# Minibinder substitutions against a DUF5678 domain-containing protein

The target is a bacterial DUF5678 domain-containing protein.

Target sequence: MSDKLSMSQIEKNFHDEWVLIEDPETTDTLQIKSGKVLWHSKDEDEVLRKFGELSPKHSAIIYIGRIIDDKVIII

Starting binder sequence: HKIDNFPPDEYLVVSMYAILEDGSTFIHQSPPMVLKQAVNFMRELERRLKVKEAVYRFIDMDGNLIDRITQEEFRELYREVNQ

All structures and binding outcomes here are computed predictions, not measurements.

## Step 1: I27W

Owing to I27W, the complex is predicted to weaken relative to the parent sequence, meaning the best design so far. In the binder's second strand, I27 packs against target L30 and A60 and forms backbone hydrogen bonds with target S59 and I61. Tryptophan may be too bulky here, but the variant cannot be placed reliably enough to tell. I27 stays.

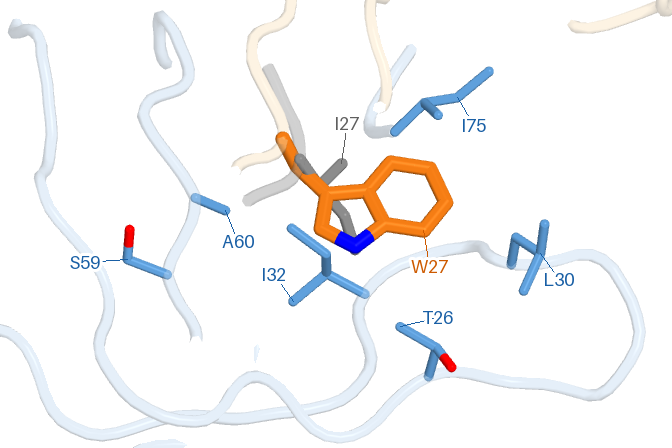
Binder I27W, with the old side chain in gray and the new in orange, beside target residues in blue, including L30, S59 and A60. Only one of the repeated predictions is pictured each time, with dashes for its possible hydrogen bonds; the discussion ignores those that don't recur across predictions.

## Step 2: I27F/Q29V/I59Q

I27F/Q29V/I59Q renders the binder far less potent in predicted binding. In the parent sequence, I27 and Q29 pair with the target backbone, Q29 also rests against target I62, and I59 only grazes target Q31. The variant has no dependable modelled arrangement, so contacts cannot explain the loss or assign it to one substitution. All three are dropped.

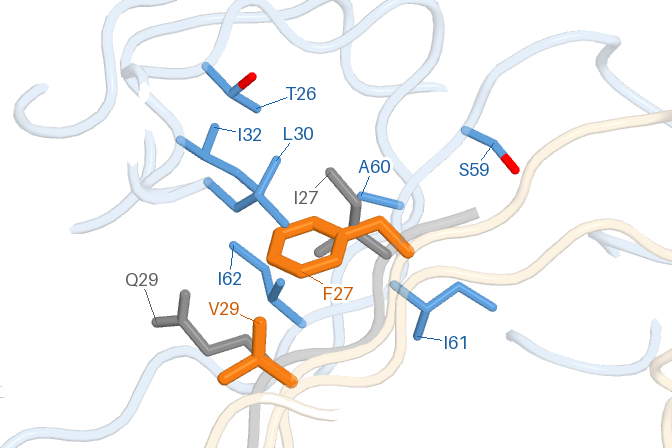
Binder I27F/Q29V near target L30, A60, I61 and I62.

## Step 3: V14A

The predicted effect of V14A on binding, judged against the parent sequence, is an improvement. Neither valine nor alanine at this position in the binder's first strand makes lasting contact with the target, so the interface contacts do not explain the gain. V14A is carried forward.

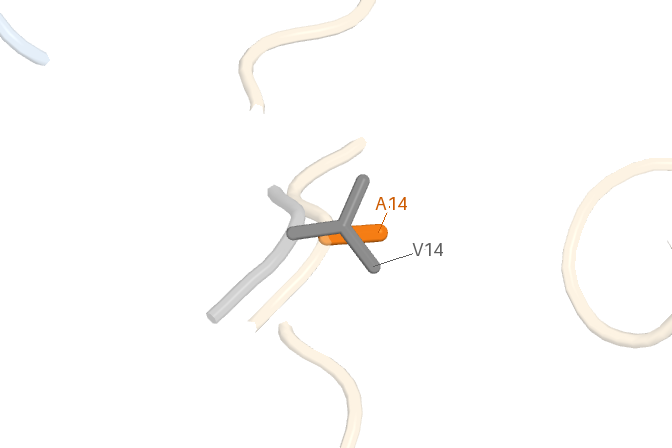
Binder V14A, with no target residue near enough to be drawn.

## Step 4: I27R/L49I/R57H

Against the parent sequence, I27R/L49I/R57H is predicted to give a poorer binder. Binder R27 keeps the backbone pairing and the contact with target A60, while also touching target T26 and hydrogen bonding to the L30 backbone. Binder I49, in the first helix, still meets target F51, and binder H57, in the third strand, still meets target L30. A charge in nonpolar surroundings may cost more than the new contacts return, though I27R is not tested alone. The set is discarded.

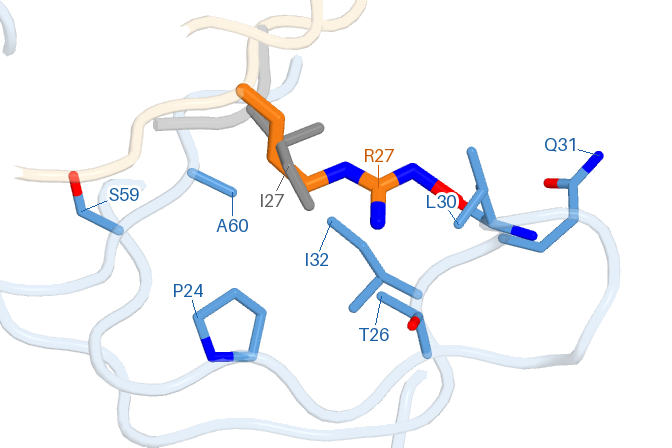
Binder I27R near target T26, L30 and A60.

## Step 5: Q29R

With Q29R, the complex is expected to stay about as stable as before. Arginine retains this second-strand position's backbone bond to target I61 and its packing on I62, and adds a backbone bond to target Y63. The binder also shifts, and its R57 loses target L30, which may offset the addition. Q29 stays.

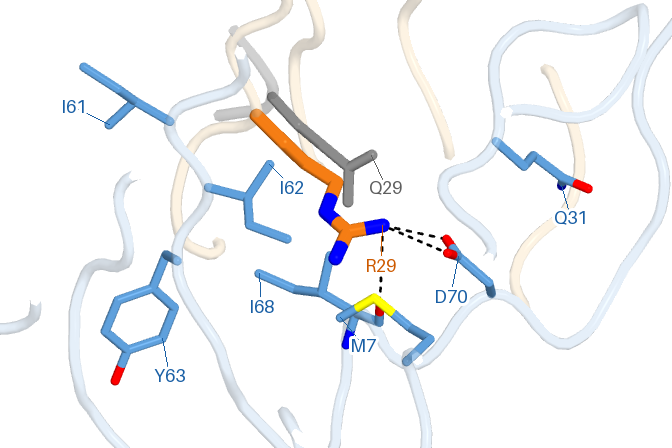
Binder Q29R beside target I61, I62 and Y63.

## Step 6: F26H

F26H renders the binder far more potent in predicted binding. Phenylalanine in the second strand lies against target F51 and I61. Histidine keeps these contacts, extends to target S59 and A60, and hydrogen bonds to S59. Binder T25 gains a backbone hydrogen bond to target S59, while binder H28 loses target W18. The smaller, polar ring seems to suit a site that combines hydrophobic side chains with a serine. F26H is carried forward.

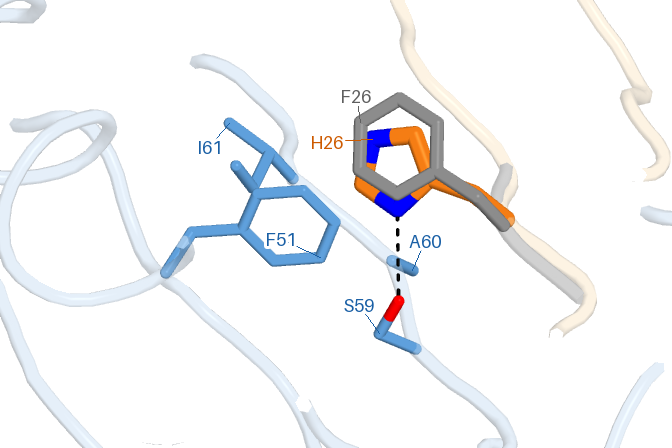
Binder F26H among target F51, S59, A60 and I61.

## Step 7: I27F/H28A/F41H

The computed effect of I27F/H28A/F41H on binding is a large reduction. Binder F27 additionally reaches target I62, but binder A28 gives up the hydrogen bond to target E44 and hardly reaches I61. In the binder's first helix, H41 keeps target W18 and trades packing on E44 for a hydrogen bond. Binder T25 loses its added bond to target S59, and binder R57 leaves target L30. Any of the substitutions could contribute, and none is kept.

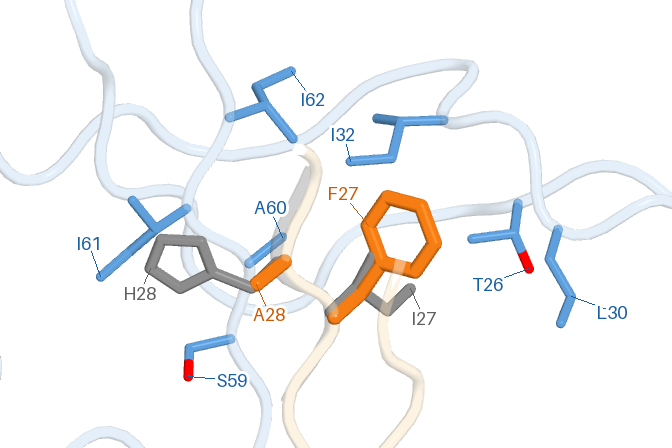
Binder I27F/H28A near target I32, A60, I61 and I62.

## Step 8: R57W

Against the parent sequence, R57W is predicted to leave binding about unchanged. Arginine in the binder's third strand touches target L30, whereas tryptophan spreads over D28, T29 and L30 of that target loop. Covering more of the loop is apparently not enough by itself, and the substitution is not adopted at this step.

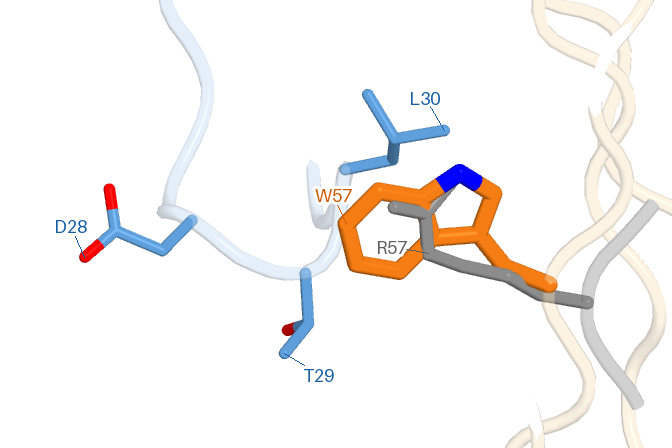
Binder R57W beside target D28, T29 and L30.

## Step 9: P31L

Owing to P31L, the modelled complex weakens. Both proline and leucine in this binder loop sit against target W18 and Y63, but in the variant binder F41 no longer touches W18. The compact, rigid proline may let the binder's loop and helix share that tryptophan. P31 stays.

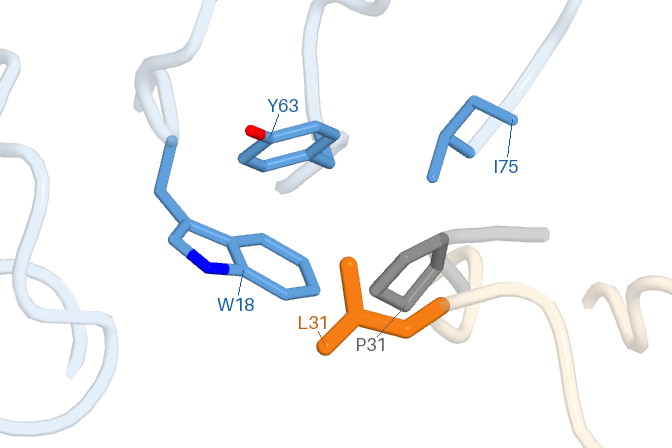
Binder P31L beside target W18 and Y63.

## Step 10: I27Y

I27Y renders the binder far less potent in predicted binding. Tyrosine preserves the strand pairing and the packing on target I32 and A60, and also reaches I62. However, binder Y17 and R57 both lose target L30. A plausible reading is that the site fits a compact aliphatic side chain, and a ring pushes the neighboring target loop away. I27 stays.

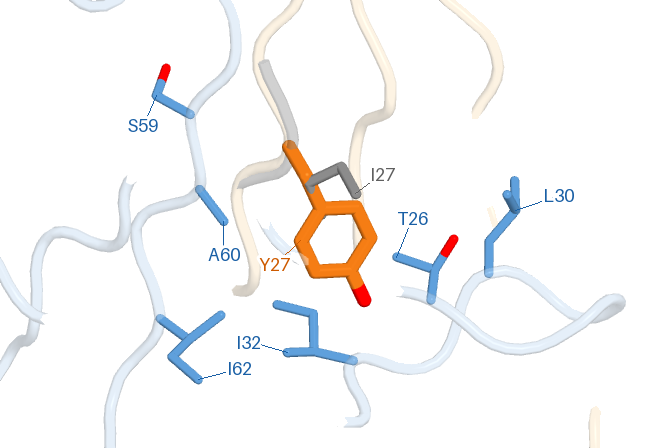
Binder I27Y near target L30, I32, A60 and I62.

## Step 11: D62Y

The predicted effect of D62Y on binding, judged against the parent sequence, is roughly neutral. Aspartate in this binder loop has no persistent partner on the target, while tyrosine reaches target V72. That contact, near the end of the target chain, appears to add little, and D62 stays.

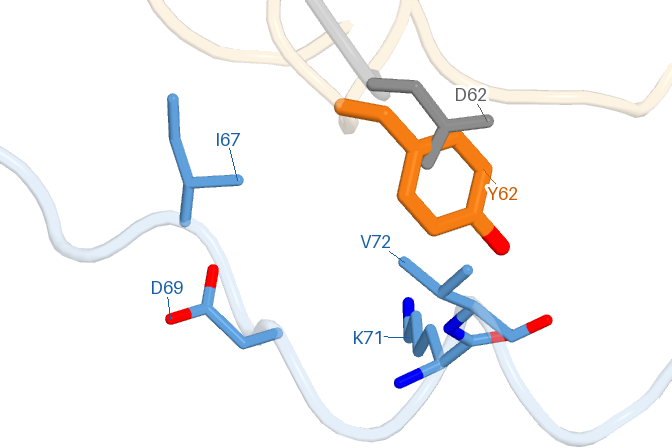
Binder D62Y near target I67, D69, K71 and V72.

## Step 12: H26Y

Against the parent sequence, H26Y is predicted to give a far poorer binder. Tyrosine touches only target F51 and I61, as phenylalanine does. The packing on target S59 and A60 and the hydrogen bond to S59 disappear, along with binder T25's added bond to that serine. This suggests that histidine's size and nitrogen placement matter more than simply having a polar ring. H26 stays.

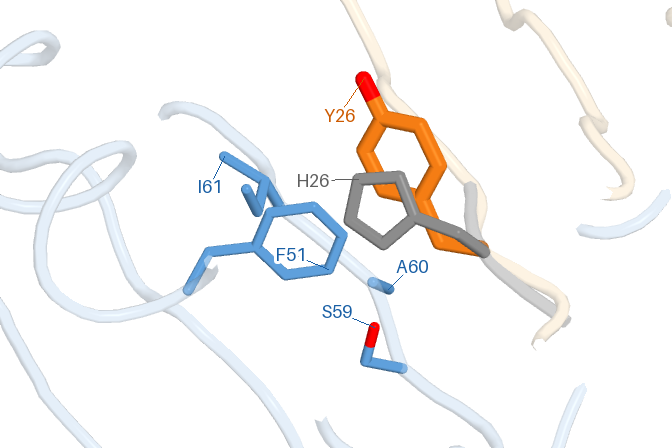
Binder H26Y among target F51, S59, A60 and I61.

## Step 13: Y17E/R57W/I59Y

Owing to Y17E/R57W/I59Y, the complex is predicted to strengthen. Binder E17, in the first strand, still touches target L30, and binder W57 covers target T29 as well as L30. Where I59 has no stable contact, binder Y59 lies on target T29 and Q31 and hydrogen bonds to the T29 backbone. Binder I27 also gains target L30, and binder G63 forms a backbone hydrogen bond to target Q31.

Since R57W alone is about neutral, the gain probably involves Y59, E17 or the combination. All three are carried forward.

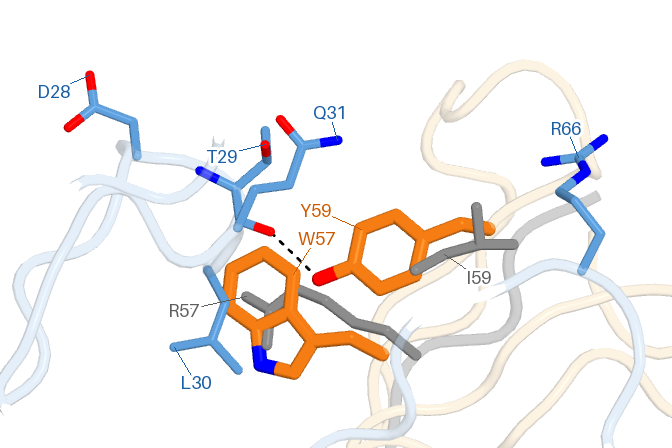
Binder R57W/I59Y beside target D28, T29, L30 and Q31.

## Step 14: E17P/L20Y/I27E

E17P/L20Y/I27E renders the binder far less potent in modelled binding. Binder P17 still meets target L30, but Y20 loses the first-strand contact that leucine makes with target F51. Binder E27 keeps the backbone pairing and target A60 while losing L30 and I32. Nearby, binder H26 exchanges target A60 and I61 for P56, and binder T25 loses its added bond to target S59. Proline in a strand and charge at a hydrophobic site are both plausible costs. The set is dropped.

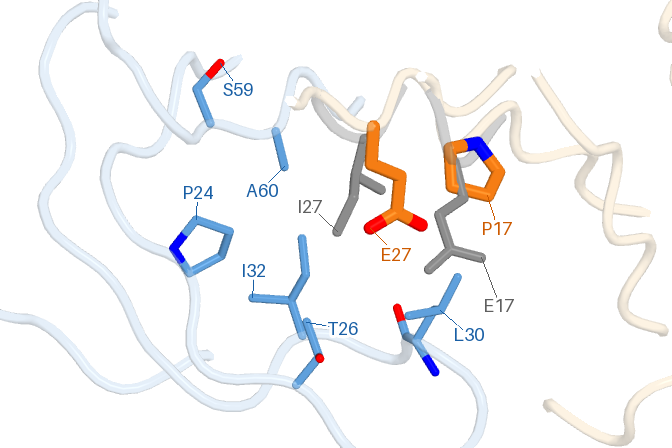
Binder E17P/I27E near target L30, I32 and A60.

## Step 15: E17N/L20P/H28D

The expected effect of E17N/L20P/H28D on binding is a large reduction. Binder N17 keeps target L30, whereas binder P20 loses target F51. Binder D28 puts a negative charge beside target E44, where histidine offers a hydrogen bond, and binder I27 loses target L30 and I32. Repulsion and a distorted first strand may both contribute, though neither is isolated. The parent sequence stands.

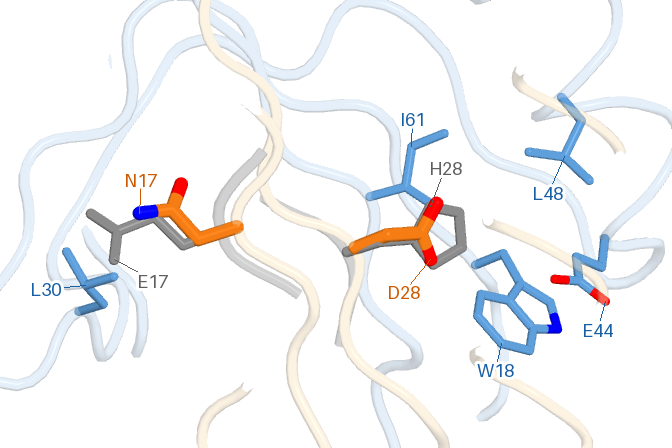
Binder E17N/H28D near target L30, E44 and I61.

## Step 16: S24T

Against the parent sequence, S24T is predicted to leave an essentially unchanged binder. Serine and threonine at this second-strand position both rest against target K57, and the extra methyl group finds no new partner. S24 stays.

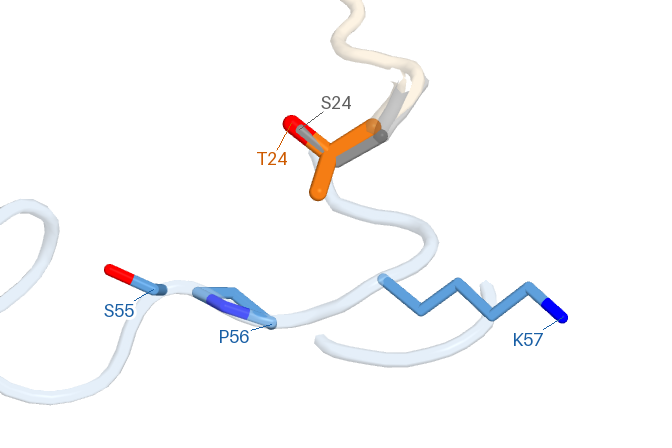
Binder S24T beside target S55, P56 and K57.

## Step 17: G63N

With G63N, the modelled complex holds about as well as before. Glycine in this binder loop hydrogen bonds through its backbone to target Q31, while asparagine bonds to target R66 instead. The exchange appears to be an even one, and G63 stays.

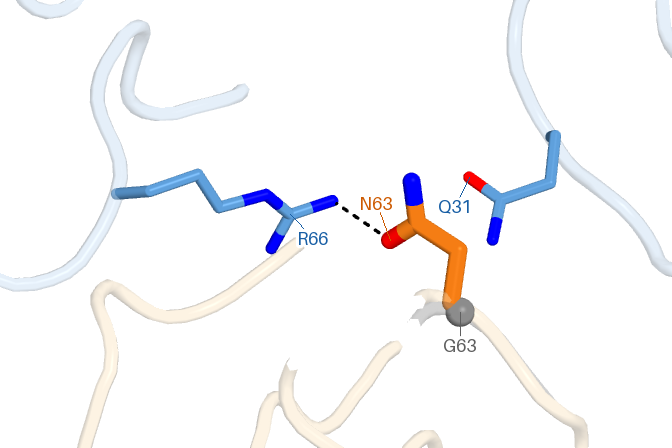
Binder G63N near target Q31 and R66.

## Step 18: T25L

T25L renders the binder neither clearly more nor less potent in predicted binding. Leucine keeps the second strand's backbone pairing with target K57 and S59. It replaces the hydrogen bond to target H58 with packing and loses the added bond to S59, suggesting that the pairing matters more here than the side chain. T25 stays.

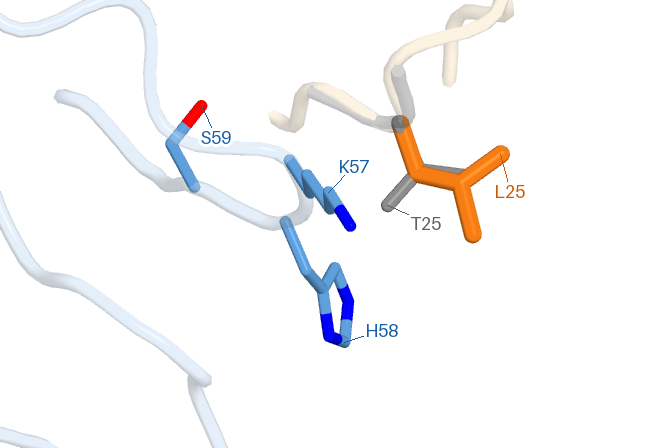
Binder T25L beside target K57, H58 and S59.

## Step 19: M61E

The computed effect of M61E on binding, judged against the parent sequence, is about neutral. Neither side chain in this binder loop engages the target consistently, so the new charge has no stable partner there. M61 stays.

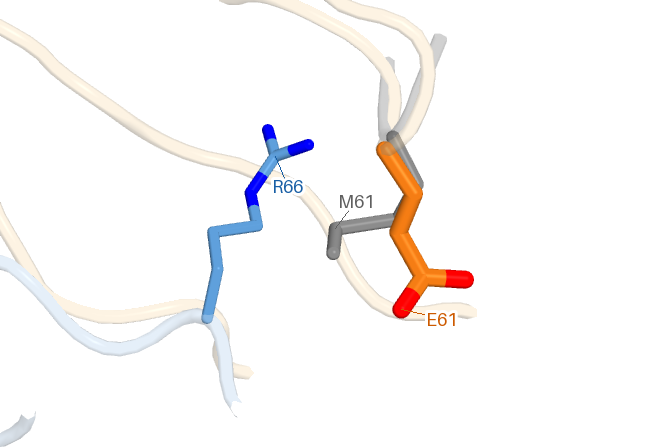
Binder M61E near target R66.

## The resulting design

The best design overall carries V14A/Y17E/F26H/R57W/I59Y. It is predicted to bind far better than the starting binder, and its interface is modelled with confidence.

Final binder sequence: HKIDNFPPDEYLVASMEAILEDGSTHIHQSPPMVLKQAVNFMRELERRLKVKEAVYWFYDMDGNLIDRITQEEFRELYREVNQ

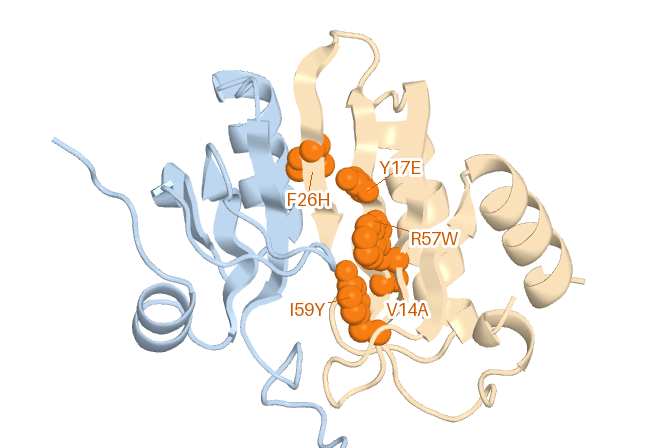
The whole final complex, with the target in pale blue, the binder in pale orange and the side chains that differ from the start as orange spheres.

## What this target wants from a binder

The predictions favor a binder strand, positions 25 to 29, that pairs with the target backbone at K57, S59 and I61. They prefer histidine at binder position 26, where it packs on target F51 and I61 and hydrogen bonds to S59. At binder position 27 they prefer isoleucine, against target L30, I32 and A60. Binder H28 supplies a hydrogen bond to target E44.

Around this strand, the favored design keeps binder L20 and L49 on target F51, binder P31 and F41 on target W18, and a salt bridge from binder R48 to target D45. It holds the target's T29 to Q31 loop with binder E17, W57 and Y59, which are favored as a set. Alanine is preferred to valine at binder position 14, for reasons the contacts do not show.

The substitutions tried singly at binder positions 24, 25, 29, 57, 61, 62 and 63 change predicted binding little, even when they add contacts. The predictions argue against phenylalanine or tyrosine at 26, large aromatic rings at 27 and leucine at 31. On the weaker evidence of combined substitutions, they also disfavor a charge at 27, alanine or aspartate at 28, tyrosine at 20 and proline in the binder's first strand.